# Tuning a minibinder against a TehB-like domain

Target sequence: MKNIERYYKNTTDAKPNYTIKKFIELKIKPGNAIELGCGAGRDTVCLIKNGWNVTGIDKENVESRIAAKLETEELKQFKFLKRKFEKIELESNNLVVANFSLPFCNKNDFKKLWNKIDDSILKDGYFVGNFFGDNDEWKNTKEEMTFLTKKQVIELFENFEIIEFNEVEKDDFTGLGKMKHWHIFNVIAKKI

Starting binder, 86 residues: SSRELRSILRDVRRLRRELRRAVRISDKEEQKESIRAIRRAASRLLHRAVRAVDESGGSAEAEAAYDIVFDLLSRVAAAANEVLTS

Computed backbone of the complex, before any changes:
């Protein structure tokens, strides 16, 4: 609990993720979005303020923390489900957002989760999110997590047009303030 | 197969030429439509290249073609960012 509380304190005023900043620039007509791993709401609030109806899903109960950042009328655009990703069912949608969340899915469950995500996104809908690569430091210390090669990430998007594919490899802080080596694939893709 | 890899590389050369022409199109709407079409084609080509790597068991020839196609997609995405969001 202390680590999770410290995480939210450290990230409560974070700006939207790179993927969301790039996605908003595309000026896609807003619709219904599902956000997997909404955390402190950094992307949630951005999407809602840009006209999206967002269902945020997180294993931790972050609903009140996110709702506090929304205007009264904006609350009508926000729905929250406390759920682990491995046990969710996804409604059809126009957008799935998953930033810094899918890698934490147990590697033995990841393919099932991805199939649910893929199947849920309507034609001309979008996926916006990221994955961890094989050079991420946690590959060696958190073996139950999901790490993918670049080709494996591309293969996930067989039914999509890849709009943006950005590979980042750098040393930077975690949400808990510890330095580590990151290897990240940022993806924006449109369902065909 | 060697036939598919040759076809992939032929398509890379074609899309490179199309991209060079597209960035020089003066009509903004025509330019945007051309860039979007090239991006769609490059994305399809990338999936073909990944399949070719898988089907060959990771042959050096297939890996080289994949690298070339990924570079093409990266260049098209950069061009799209400049044209479509400005």
């Amino acid at each position: 609990m202390k680590n999770i509380e410290r995480y939210y304190k450290n990230t409560t005023d974070a700006k939207p993720n790179y993927t969301i900043k790039k996605f908003i620039e595309l000026k896609i007509k807003p619709g219904n979005a599902i956000e997997l791993g909404c955390g402190a709401g950094r992307d949630t609030v951005c999407l809602i303020k840009n006209g999206w109806n967002v269902t945020g899903i997180d294993k931790e109960n972050v609903e009140s923390r996110i709702a506090a950042k929304l205007e009264t009328e904006e609350l009508k655009q926000f729905k929250f489900l406390k759920r682990k990703f491995e046990k969710i069912e996804l409604e059809s949608n126009n957008l799935v957002v998953a930033n810094f969340s899918l890698p934490f899915c147990n590697k033995n469950d990841f393919k099932k989760l991805w199939n649910k995500i893929d199947d849920s996104i309507l034609k001309d809908g979008y996926f916006v999110g990221n994955f961890f690569g094989d050079n991420d430091e946690w590959k060696n210390t958190k073996e139950e997590m999901t790490f993918l090669t670049k080709k494996q990430v591309i293969e996930l998007f067989e039914n999509f047009e890849i709009i943006e594919f950005n590979e980042v490899e750098k040393d930077d802080f975690t949400g808990l303030g510890k330095m580590k080596h990151w290897h990240i694939f940022n993806v924006i893709a449109k369902k065909i | 197969s060697s036939r598919e890899l040759r076809s992939i590389l032929r398509d890379v050369r074609r899309l490179r030429r199309e991209l060079r022409r597209a960035v020089r199109i003066s009509d903004k709407e025509e330019q945007k439509e051309s860039i979007r079409a090239i991006r769609r084609a490059a994305s399809r080509l990338l999936h073909r290249a990944v399949r070719a790597v898988d089907e060959s068991g990771g042959s050096a020839e297939a890996e080289a073609a994949y690298d070339i196609v990924f570079d093409l997609l990266s260049r098209v995405a950069a061009a799209a960012n400049e044209v479509l969001t400005s």

The target is a tellurite resistance methyltransferase TehB-like domain-containing protein from Bacillota. The binder's second and third helices lie across a target helix bearing Lys151, Ile154 and Glu155, and a neighboring strand bearing Glu161, Ile162 and Phe165. The site mixes hydrophobic side chains, charges and accessible backbone.

All structures and effects described here are computed, not measured. Each candidate is compared with the working design, the best so far, which begins as the starting binder. Substitutions are always in the binder.

## 1. E82P

Glu82, in helix 3, has no steady contact with the target. E82P is predicted to leave the binder neither more nor less potent. Proline makes no steady contact either, and its usual disruption of a helix probably matters little so near the chain's end. Glu82 stays.

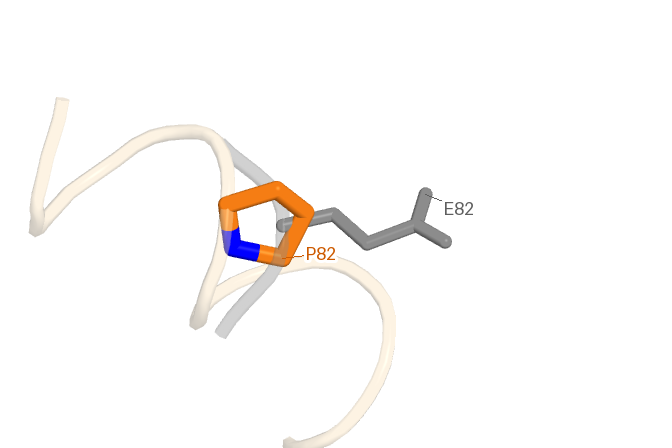
E82P, with no target residue close enough to draw; close-ups show old side chains gray, new ones orange and target residues blue. Each close-up shows one of several predicted models, with close polar atoms joined by dashes; a bond that most other predictions lack is treated as absent in the text.

## 2. Y66W

Tyr66, in helix 3, rests against the target's Lys151 and Ile154. The predicted outcome for Y66W is a large loss of affinity. Tryptophan keeps both contacts and adds Lys150, so the contacts alone don't explain it, though the wider ring may fit awkwardly. Tyr66 stays.

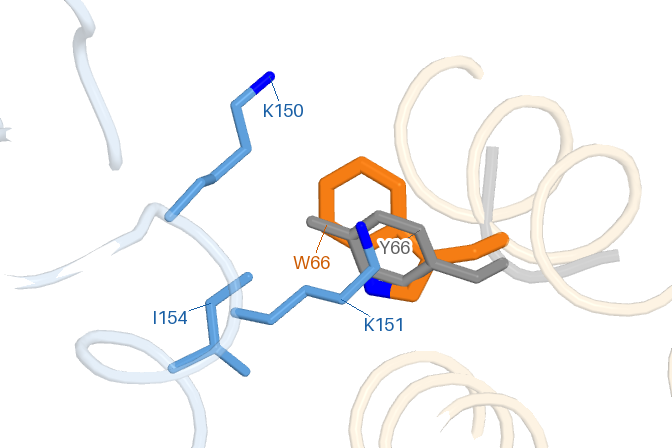
Y66W with the target's Lys150, Lys151 and Ile154.

## 3. V53T

Val53, in helix 2, leans on the target's Lys151. My read of the prediction for V53T: probably no real difference. Threonine keeps that contact and adds a hydrogen bond to the lysine, which binder Val50 now touches too. The bond may only repay the cost of taking water from the polar groups. Val53 stays.

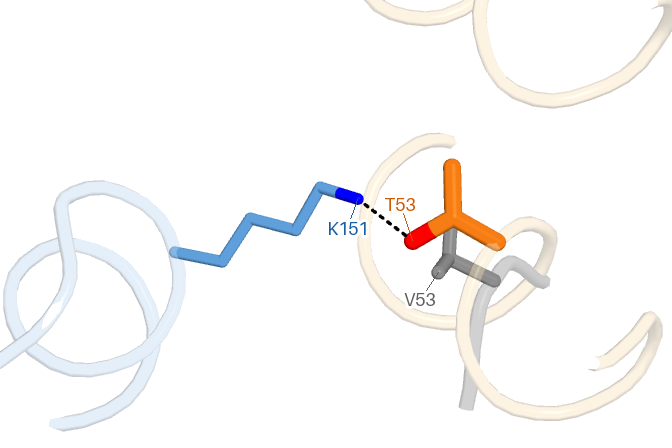
V53T with the target's Lys151.

## 4. R39Y

Arg39, in helix 2, forms a salt bridge with the target's Glu161 and lies against Ile163. The short version for R39Y: much worse predicted binding. The complex has no reliable pose to inspect, but a neutral ring cannot replace the charge pairing, which is a plausible cause. Arg39 stays.

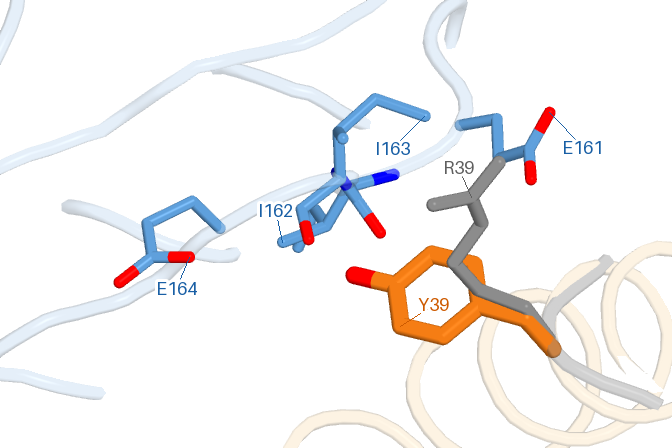
R39Y laid onto the working design's pose, with the target's Glu161, Ile162, Ile163 and Glu164.

## 5. R51L

Arg51, in helix 2, only grazes Glu158 in a target loop. Predicted binding after R51L is reduced. Leucine finds no steady partner. A positive charge near that glutamate may help even without close contact. Arg51 stays.

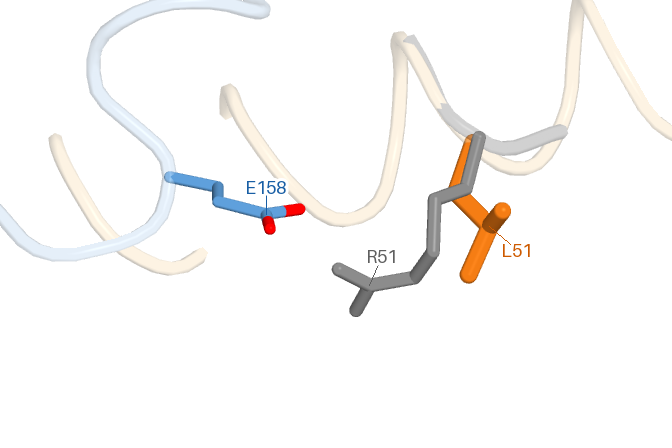
R51L with the target's Glu158.

## 6. E63D

Glu63, in helix 3, makes a salt bridge with the target's Lys151. E63D renders the binder far less potent in the prediction. Aspartate still makes the bridge, so the contacts offer no explanation. Its shorter reach or weaker preference for helices could be responsible. Glu63 stays.

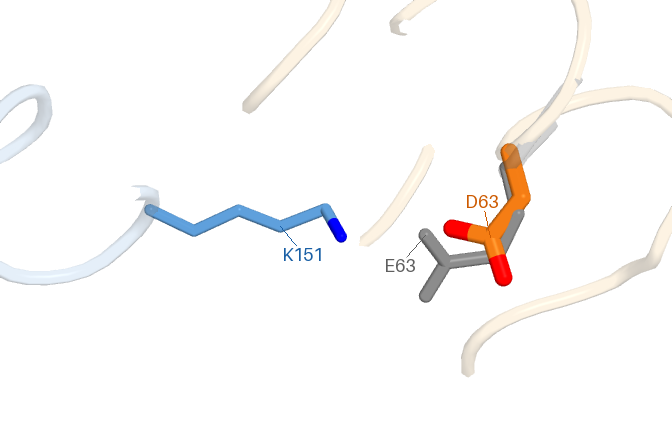
E63D with the target's Lys151.

## 7. V50I

Val50, in helix 2, sits against the target's Ile154 and Glu155. For V50I, the predicted outcome is a loss of affinity. Isoleucine touches the same residues, and binder Arg39 gains packing against Glu161. Nothing there accounts for the loss, though the extra carbon may crowd a snug spot. Val50 stays.

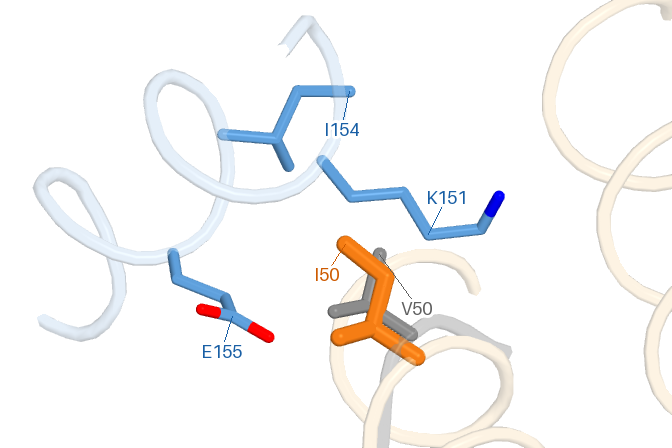
V50I with the target's Lys151, Ile154 and Glu155.

## 8. F70Y

Phe70, in helix 3, nestles among the target's Lys150, Ile154 and Phe165. My read on F70Y: probably a loss in predicted affinity. Tyrosine keeps Phe165 but leaves the other two, hydrogen-bonding to Asn166 and the backbone of Glu167. Helix 2's contacts shift too: binder Ser43 and Leu46 gain packing on Ile162, while His47 loses its bond to Phe157's backbone. The hydroxyl seems to draw the ring out of its hydrophobic seat. Phe70 stays.

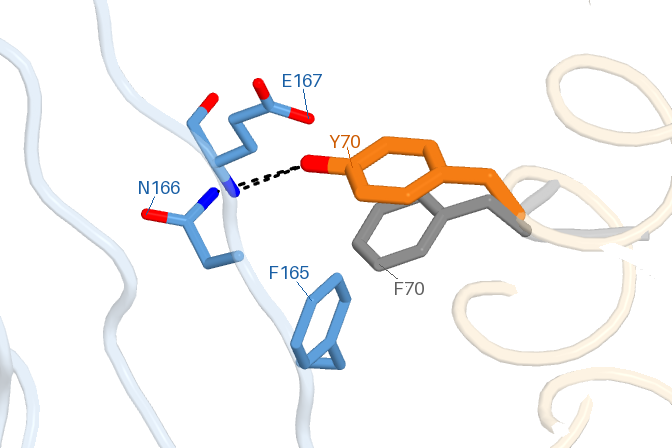
F70Y with the target's Phe165, Asn166 and Glu167, the old binder laid onto the new pose.

## 9. L46F

Leu46, in helix 2, presses against the target's Ile154. In short, L46F is expected to bind much worse. The binder's placement becomes uncertain, so new contacts can't be assigned. I suspect the space suits leucine's shape and cannot take a rigid ring. Leu46 stays.

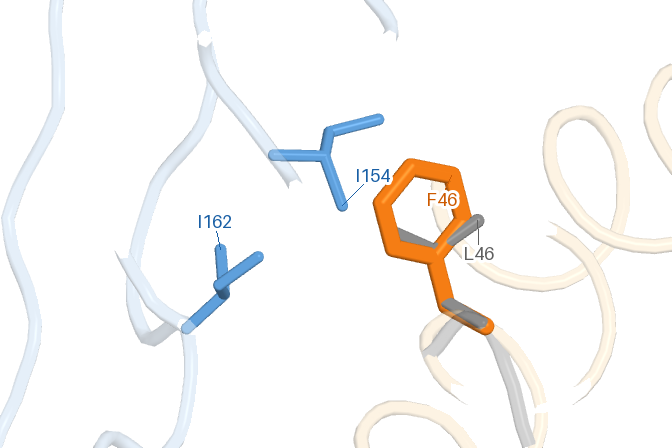
L46F laid onto the working design's pose, with the target's Ile154 and Ile162.

## 10. R51K

Back to Arg51 and its glancing contact with the target's Glu158. Modelled binding after R51K is essentially unchanged. Lysine, like leucine, makes no steady contact, but it keeps the positive charge. Together, the two variants suggest that charge matters more here than a particular contact. Arg51 stays.

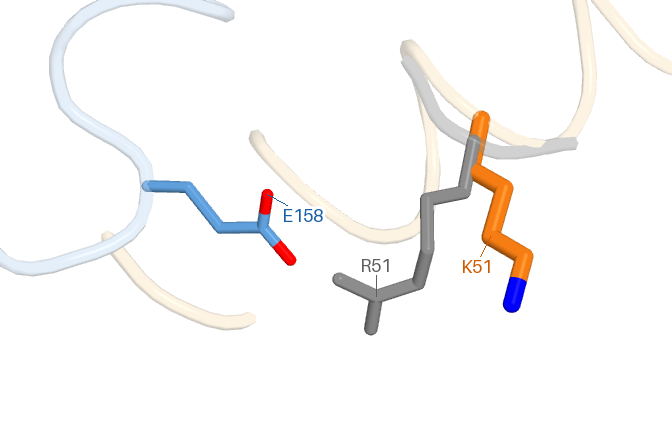
R51K with the target's Glu158.

## 11. L73F

Leu73, in helix 3, lies against the target's Ile162. L73F is predicted to make the binder far more potent. Phenylalanine keeps that partner, while binder Arg40 gains a backbone hydrogen bond to Glu161 and Val50 reaches Lys151. The larger ring probably fills the space over the hydrophobic strand better, helping helix 2 settle. L73F joins the working design.

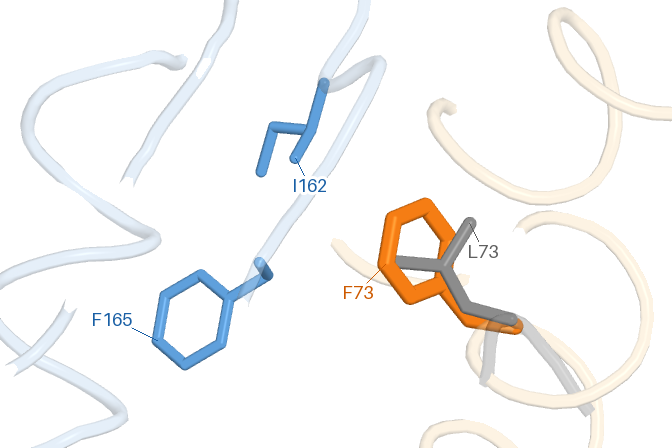
L73F with the target's Ile162 and Phe165.

## 12. L46Q

With Phe73 in place, Leu46 still rests on the target's Ile154. The predicted result of L46Q is a large loss of affinity. Glutamine only brushes Ile154 and Ile162. Binder His47 also loses Ile154, although Asn81 gains a hydrogen bond to Lys22. Taken with L46F, this suggests the position needs both hydrophobicity and a leucine-like shape. Leu46 stays.

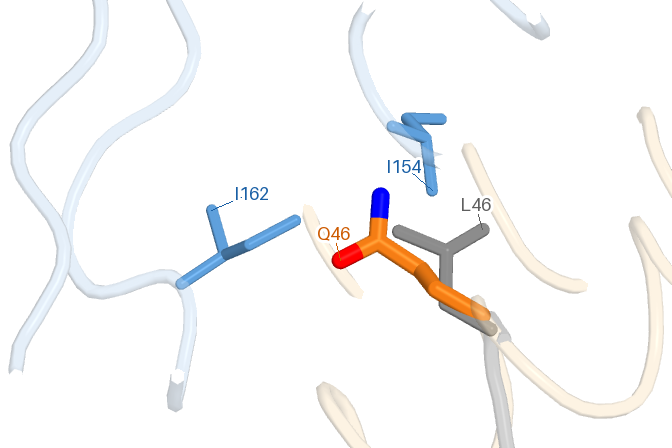
L46Q with the target's Ile154 and Ile162.

## 13. H47K

His47, in helix 2, touches the target's Ile154, Phe157, Glu158 and Ile162 and hydrogen-bonds to Phe157's backbone. My read on H47K: probably no real difference in predicted affinity. Lysine gives up the packing and bonds to the backbone of Phe157, Glu158 and Phe160. Backbone carbonyls suit its amino group, so the exchange may be about even. His47 stays.

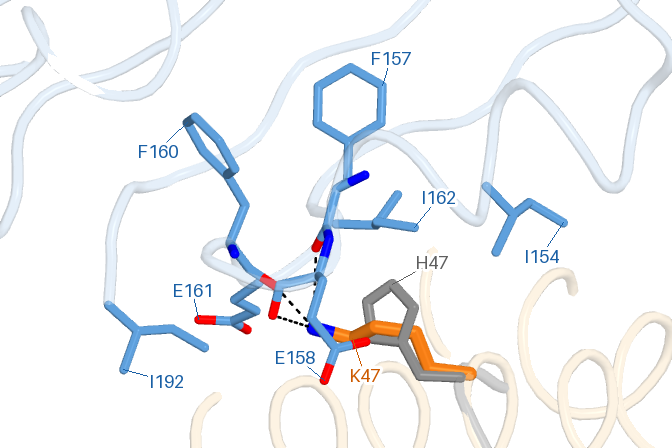
H47K with nearby target residues, including Phe157, Glu158 and Phe160.

## 14. H47I

The same His47 offers both packing and a bond to the target's backbone. The short version for H47I: likely no change in predicted binding. Isoleucine lies against Ile154 and Glu158 with no hydrogen bond. Apparently either polar bonding or hydrophobic packing will serve here. His47 stays.

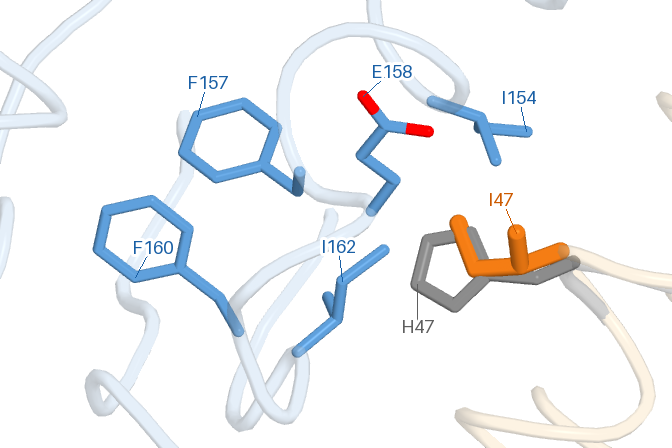
H47I with nearby target residues, including Ile154 and Glu158.

## 15. N81Y

Asn81, late in helix 3, makes only faint contact with the target's Lys22 and Glu25 in the working design. Predicted binding after N81Y is improved. Tyrosine lies against Lys22, Glu25 and Leu26, and binder Thr85 gains Leu26, while His47 loses its packing on Glu158. The ring probably extends the interface by covering the leucine and the nonpolar stems of the charged residues. N81Y joins the working design.

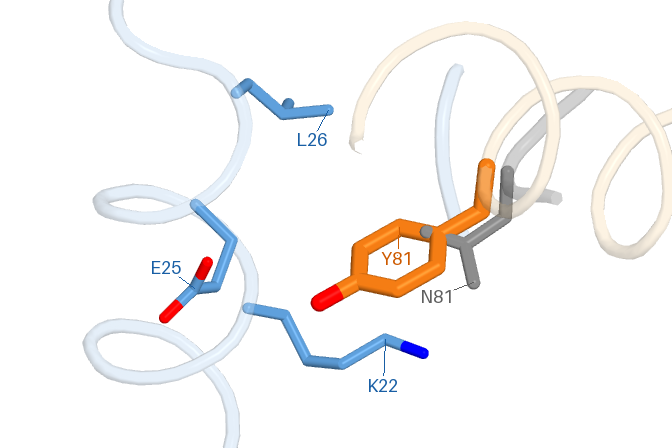
N81Y with the target's Lys22, Glu25 and Leu26.

## What the predictions favor

The best design is L73F/N81Y, with a confidently modelled interface and far better predicted binding than the starting binder.

Final sequence: SSRELRSILRDVRRLRRELRRAVRISDKEEQKESIRAIRRAASRLLHRAVRAVDESGGSAEAEAAYDIVFDLFSRVAAAAYEVLTS

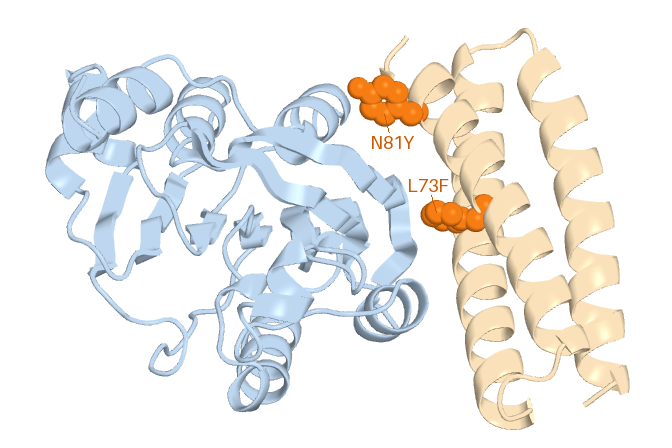
The final complex, with the target pale blue, the binder pale orange and the L73F/N81Y side chains as orange spheres.

The predictions favor a closely fitted hydrophobic center. Around the target's Ile154, keep binder Leu46, Val50, Tyr66 and Phe70. Avoid extra bulk there, glutamine at 46 or a hydroxyl at 70. Larger aromatics are favored at two other binder positions: Phe73, against the target's Ile162 and Phe165 in the final model, and Tyr81, against Lys22, Glu25 and Leu26.

Around that center, the target appears to want complementary charges: binder Arg39 for Glu161, Glu63 rather than aspartate for Lys151, and arginine or lysine at 51 near Glu158. Avoid removing those charges. Binder positions 47, 53 and 82 tolerate the substitutions tried, but added hydrogen bonds alone bring no predicted gain.